# Nanobody variants against a STAS/SEC14 domain-containing protein

The target is a STAS/SEC14 domain-containing protein from Gammaproteobacteria.

Target sequence: MQRMNYHGHFTLWRENQLIVAKVYGAWSMDTAQDYATQLKDLALSMNGQPWARVVFLDQWQLGTPDFEKVMKDLMSWCVSHQLKYTAYVFQPSHLREHQLDKVINQASDTSQKKIFTHQQDALDWLNSVGFALPSLSNSKC

Starting nanobody, numbered sequentially along the chain: QLQLVESGGGLVQAGGSMRLSCAASRNVEYFLIGWHRQAPGKQRELVAKITLSYTSYADSVKGRFTISRDNTKNTVYLQMNSLKVEDTAVYYCAIMEVYEDWGYWGQGTQVTVSS

Predicted complex (target, then binder):
Amino acid sequence: MQRMNYHGHFTLWRENQLIVAKVYGAWSMDTAQDYATQLKDLALSMNGQPWARVVFLDQWQLGTPDFEKVMKDLMSWCVSHQLKYTAYVFQPSHLREHQLDKVINQASDTSQKKIFTHQQDALDWLNSVGFALPSLSNSKC
Amino acid sequence: QLQLVESGGGLVQAGGSMRLSCAASRNVEYFLIGWHRQAPGKQRELVAKITLSYTSYADSVKGRFTISRDNTKNTVYLQMNSLKVEDTAVYYCAIMEVYEDWGYWGQGTQVTVSS
Repeated sequence: MQRMNYHGHFTLWRENQLIVAKVYGAWSMDTAQDYATQLKDLALSMNGQPWARVVFLDQWQLGTPDFEKVMKDLMSWCVSHQLKYTAYVFQPSHLREHQLDKVINQASDTSQKKIFTHQQDALDWLNSVGFALPSLSNSKC
Repeated sequence: QLQLVESGGGLVQAGGSMRLSCAASRNVEYFLIGWHRQAPGKQRELVAKITLSYTSYADSVKGRFTISRDNTKNTVYLQMNSLKVEDTAVYYCAIMEVYEDWGYWGQGTQVTVSS
């Protein structure tokens, strides 16, 4: 069920060397800054080791142009702190690809990025480049 | 295999306090852990969540409930103060998982608040 006001929010956590983000609604500057702070804390918990991220964008409605600078600065920071791969998961459309281009295709981001329409394909790719997502109790074969 | 065990529930008078514990069978320091509850006749709802050092709360419990953790014991706590009859529910802890939103659940602990 969709929320009436589409308040911007996110869930963000780490599994091994993979940071998982699920993002929703239209973000305010405060939401974007909170996201950046939490992502940096999780990335720093990697203790300088390489890491990757998967970002689920399907319910994200973006926000004002102001948060674009926060996201650009965040991605530059992440790359300087060992981010190697980013998988984006969402159903692209003409309008949505245009809206997300500024976030996904930032020139300062030297990590390898791929777009997927299905969660399993994104996780399989990350596994193939060395960033497996084992279950909390067991590794997947 | 990851196991979650809730404890600390029971009967308490309205206005009282209670602390729930969620013991994990392994280190879950960086995972997203949530306390959920299901009142009689209602859907299960997220009450509080914690990741690393960040927390958030449902509006109905903000200011009264506090989620915290002790990573040396692999345990997450829910401190519940100023309890109301409306807080009567089975309380569950759960871990967020990529393949499933809330993939690992405990068996739950009953909290009953009497007037």

All structures and changes in binding described here are predictions, not measurements.

## Candidate 1: S53K and E97T

Binder S53, in CDR2, has no stable target contact, while E97, in CDR3, grazes target W13, K22 and L136. Together, S53K and E97T are predicted to make the nanobody a far more potent binder than the starting sequence.

K53 brushes target D41, T97 makes a backbone hydrogen bond to target K22, and binder Y99 gains packing against target L133. A smaller, uncharged residue at 97 may help CDR3 settle, though neither mutation is tested alone. Both are carried forward as the parent sequence.

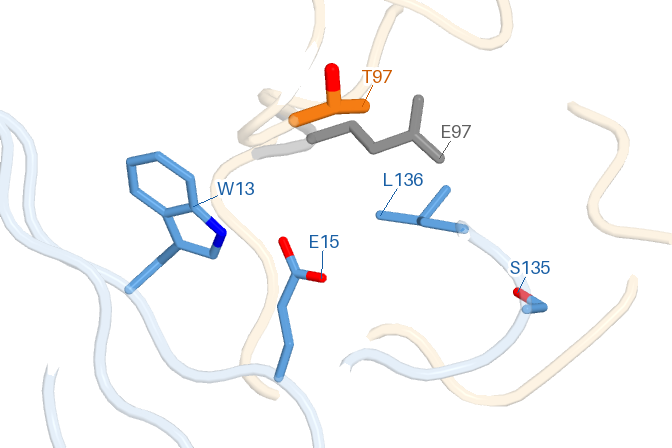
E97T, with the old side chain in gray, the new one in orange, and target W13, E15, S135 and L136 in blue. Here and below, any dashes link polar atoms that lie close in one sampled model; the discussion ignores those that don't recur across predictions.

## Candidate 2: R26Y

Binder R26, in CDR1, lightly touches target S135. For predicted binding, R26Y is highly detrimental relative to the parent sequence.

The variant cannot be placed reliably on the target. So faint an original contact does not explain the loss, although an aromatic ring might disturb the shape of CDR1. R26 stays.

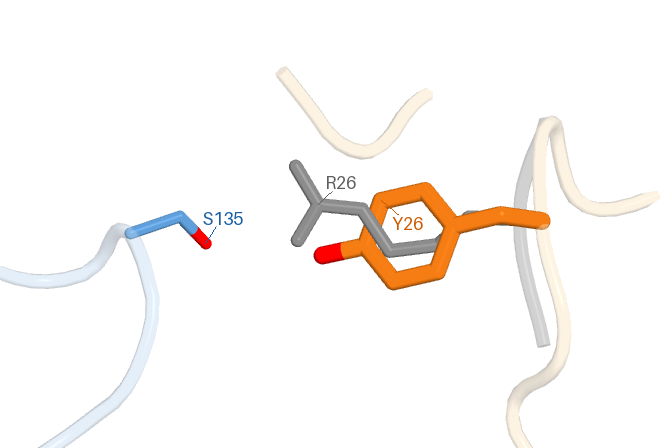
R26Y laid onto the earlier design's pose, with target S135.

## Candidate 3: T51N

Binder T51, in CDR2, hydrogen-bonds to the backbone of target L12 and rests against target W13. The predicted outcome for T51N, compared with the parent sequence, is a gain.

N51 keeps both contacts, and binder K53 now forms a salt bridge with target D41. The longer reach of the amide may hold the target strand while letting CDR2 bring those charges together. T51N joins the parent sequence.

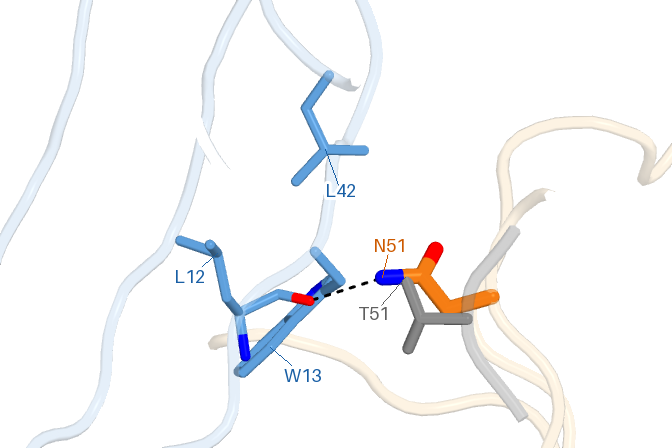
T51N with target L12, W13 and L42.

## Candidate 4: Y54L and T97R

Binder Y54, in CDR2, lies against Q38 and D41 on a target helix and hydrogen-bonds to D41. Binder T97 now only skims target W13, E15 and L136. Due to Y54L and T97R, the modelled interaction is severely undermined.

No dependable pose emerges. Leucine cannot supply a side-chain hydrogen bond, and arginine may crowd CDR3, but their effects cannot be separated. Neither is kept.

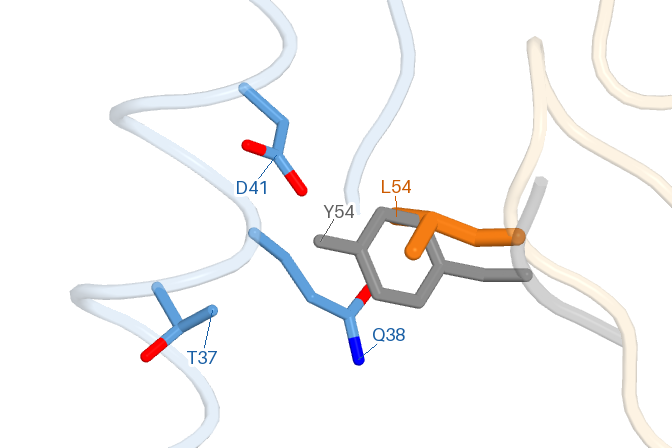
Y54L with target T37, Q38 and D41.

## Candidate 5: M96E and V98A

In CDR3, binder M96 leans on target W13. Binder V98 nestles among target V20, F56, L123 and L133, with backbone hydrogen bonds to target E15 and Q119. The thing to know about M96E with V98A is that the pair greatly weakens the predicted interaction.

The binding mode becomes uncertain. A charge beside target W13, an underfilled hydrophobic patch, or both could be responsible. The parent sequence stands.

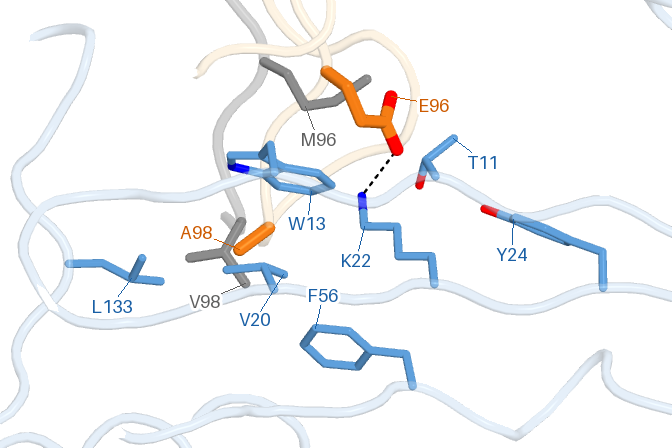
V98A and M96E with target T11, W13, V20, K22, Y24, F56 and L133.

## Candidate 6: V98Q

V98Q changes only the binder valine that sits against target V20, F56, L123 and L133. Computed verdict: a large loss.

Q98 retains the backbone hydrogen bonds and most of the packing but loses target F56, while binder F31 picks up target E15. Burying a polar amide among hydrophobic side chains probably costs more than these contacts return. V98 stays.

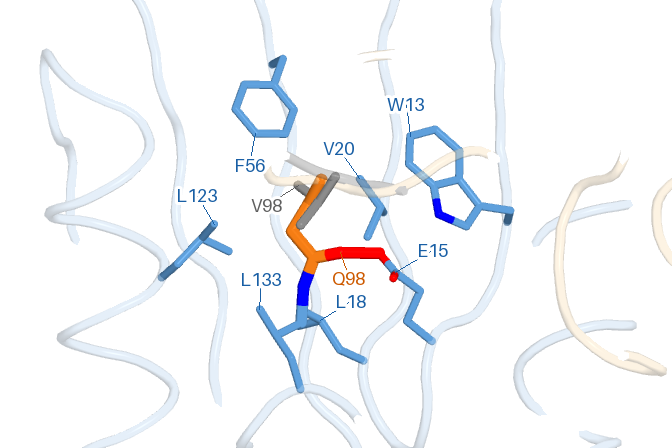
V98Q with target W13, E15, L18, V20, F56, L123 and L133.

## Candidate 7: L32G and Y99W

Binder L32, in CDR1, contacts target W13, and binder Y99, in CDR3, lies against target L123 and L133. L32G and Y99W are expected to render the binder far less potent than the parent sequence.

The complex has no trustworthy arrangement. Glycine removes a packing side chain and may loosen CDR1, while tryptophan may be too bulky at 99. Either could account for the result, and both are dropped.

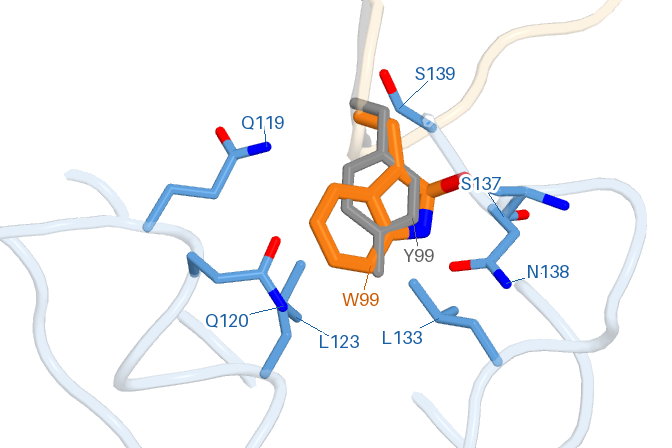
Y99W with target Q119, Q120, L123, L133, S137, N138 and S139.

## Candidate 8: D101Y

Binder D101, in CDR3, forms a salt bridge with K22 on a target strand. For predicted binding, D101Y is essentially neutral.

Y101 hydrogen-bonds to the same lysine and packs against it, which plausibly makes up for the lost charge pair. The parent sequence keeps D101.

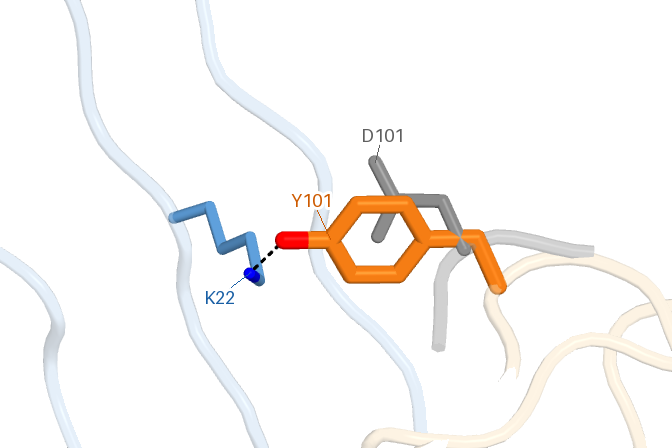
D101Y with target K22.

## Candidate 9: F31I and M96L

Binder F31, in CDR1, rests on target L136, and binder M96 on target W13. Against the parent sequence, the computed outcome for F31I with M96L is a wash.

I31 has no lasting contact, and the salt bridge from binder K53 to target D41 disappears. L96 keeps the packing on target W13 and adds a backbone hydrogen bond to it. Gains and losses may cancel, and neither mutation is retained.

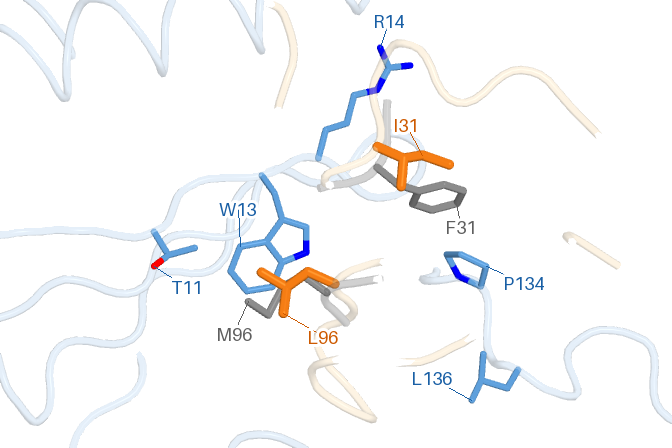
M96L and F31I with target T11, W13, R14, P134 and L136.

## Candidate 10: Y99F

Binder Y99 touches L123 in a target helix and L133 in a target loop. Due to Y99F, the predicted interaction is undermined.

F99 contacts target Q119 and L123 but no longer L133. Only the hydroxyl is removed, so it probably helps position the ring. Y99 stays.

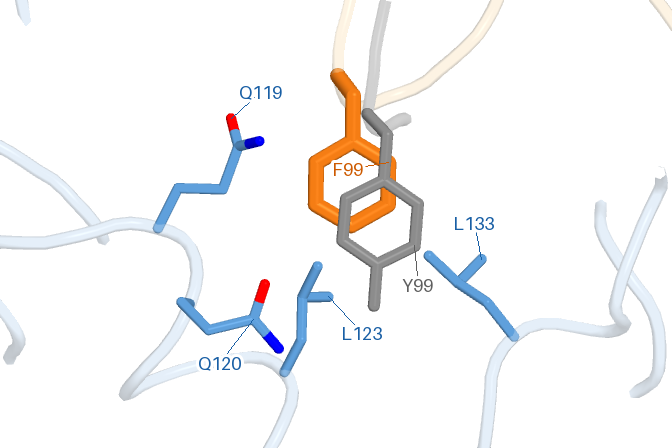
Y99F with target Q119, Q120, L123 and L133.

## Candidate 11: Y104S

Binder Y104, at the end of CDR3, packs against target L136. The main point about Y104S is that it strengthens the modelled interaction.

S104 makes no persistent contact, and binder V98 loses touch with target V20, so the contacts do not explain the improvement. A smaller residue might give the target loop more room. Y104S enters the parent sequence.

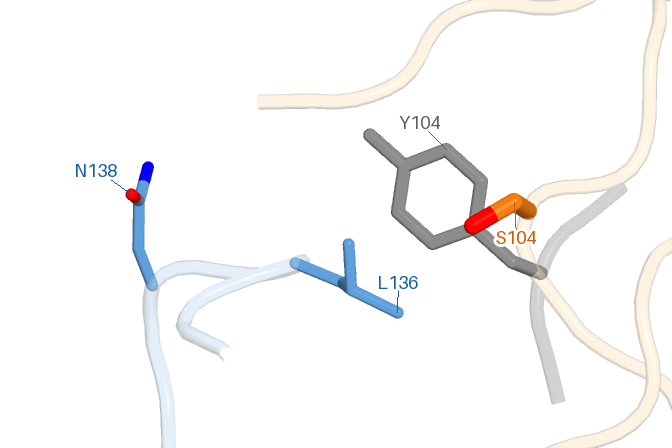
Y104S with target L136 and N138.

## Candidate 12: Y54H

Y54H replaces the binder ring that covers target Q38 and D41 and hydrogen-bonds to D41. Predicted verdict: about neutral.

H54 reproduces these contacts, and binder L52 adds packing against target S45. Histidine, also a flat ring able to donate a hydrogen bond, appears to do the same job. The parent sequence keeps Y54.

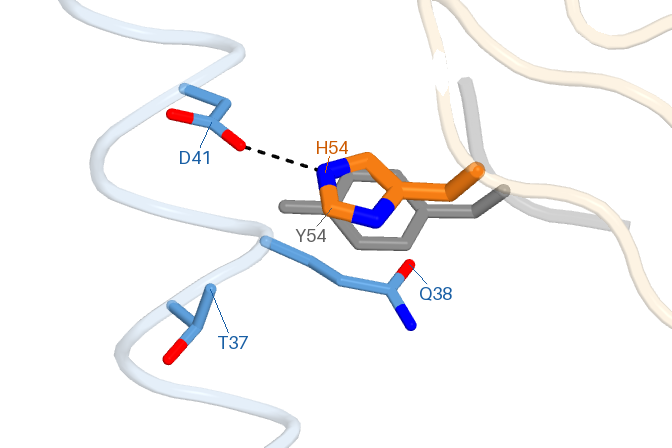
Y54H with target T37, Q38 and D41.

## Candidate 13: I95N

Binder I95, at the base of CDR3, sits against target L136. I95N is predicted to leave the binder less potent than the parent sequence.

N95 finds no steady partner, and binder N51 loses its hydrogen bond to the backbone of target L12. A polar amide likely matches the leucine poorly, and the resulting shift may reach CDR2. I95 stays.

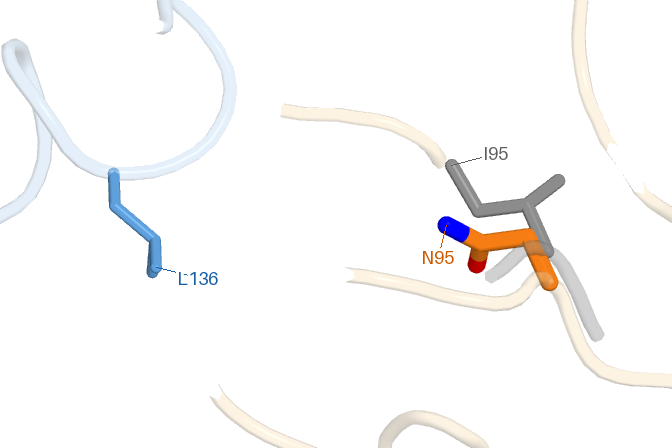
I95N with target L136.

## Candidate 14: Y99F in the S104 background

In the current parent sequence, binder Y99 hydrogen-bonds to target Q120 and packs against target Q120, L123 and L133. For computed binding, Y99F is detrimental.

F99 touches target L123, L133, S135 and L136 but gives up Q120. The new packing apparently cannot replace the hydroxyl, which is favored in both backgrounds. Y99 is retained.

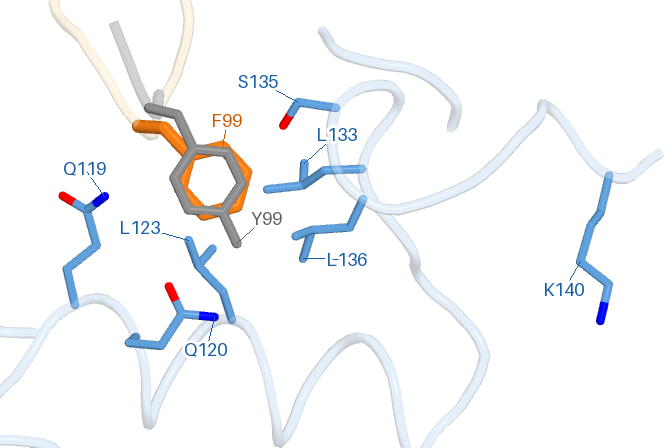
Y99F with target Q119, Q120, L123, L133, S135, L136 and K140.

## Candidate 15: R26M

Binder R26 now makes only glancing contact with target L136. The predicted outcome for R26M, set against the parent sequence, is a wash.

M26 has no consistent target contact. The charge seems dispensable, and the contrast with R26Y suggests that a flexible chain fits here better than a ring. The parent sequence is unchanged.

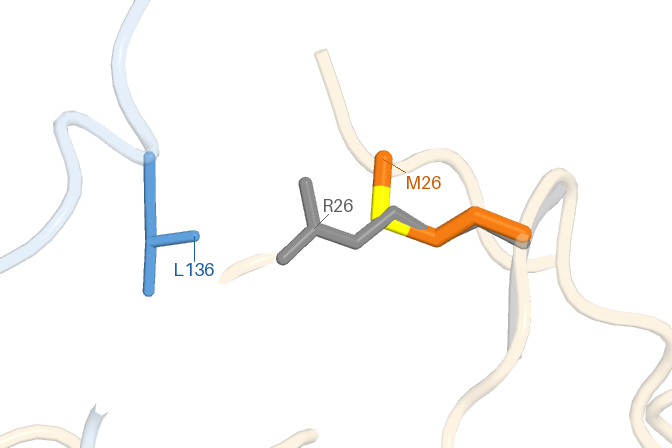
R26M with target L136.

## Candidate 16: T97D and Y99F

Binder T97 grazes target W13, E15 and L136, while binder Y99 hydrogen-bonds to target Q120 and lies against it, L123 and L133. Due to T97D and Y99F, the modelled interaction is sharply undermined.

D97 contacts target L136, and F99 contacts target Q119 and L123. Binder N51 gains packing on target W13, but binder V98 loses its backbone hydrogen bond to target E15. The drop exceeds that of Y99F alone, suggesting an added cost from aspartate, perhaps repulsion by target E15. Neither mutation is kept.

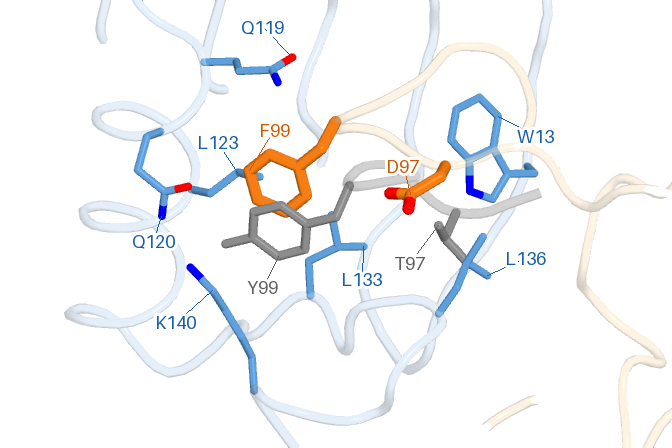
Y99F and T97D with target W13, Q119, Q120, L123, L133, L136 and K140.

## The resulting sequence

Candidate 11, carrying T51N, S53K, E97T and Y104S, ranks highest. Its predicted binding is far better than that of the starting nanobody, and its interface is modelled with confidence.

Final sequence: QLQLVESGGGLVQAGGSMRLSCAASRNVEYFLIGWHRQAPGKQRELVAKINLKYTSYADSVKGRFTISRDNTKNTVYLQMNSLKVEDTAVYYCAIMTVYEDWGSWGQGTQVTVSS

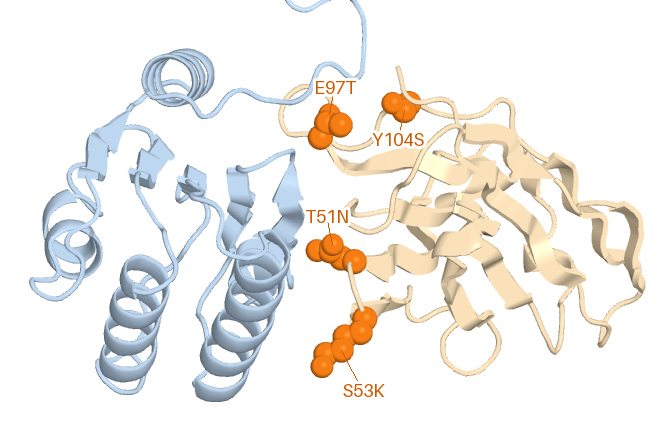
The whole final complex, with the target in pale blue, the binder in pale orange and the side chains that differ from the start as orange spheres.

## What this target wants from a binder

The predictions favor a hydrophobic core in CDR3, with binder V98 against target F56, L123 and L133, binder I95 against target L136, and binder M96 against target W13. From CDR1, F31 and L32 add nonpolar cover on target L136 and W13, respectively. Binder position 99 prefers tyrosine, whose hydroxyl can reach target Q120.

Around this core, the models favor binder N51 bonding to the backbone of target L12, and a hydrogen-bonding ring, tyrosine or histidine, at binder 54 facing target D41. Either aspartate or tyrosine at binder 101 suits target K22. Small, uncharged residues are favored at binder 104 and probably at 97, although that position only changes alongside others.

In the binder, the predictions argue against polar amides at 95 and 98, phenylalanine at 99 and tyrosine at 26. Charges at 96 or 97, shortened side chains at 32 or 98, leucine at 54 and tryptophan at 99 are also suspect, though that evidence comes from paired mutations.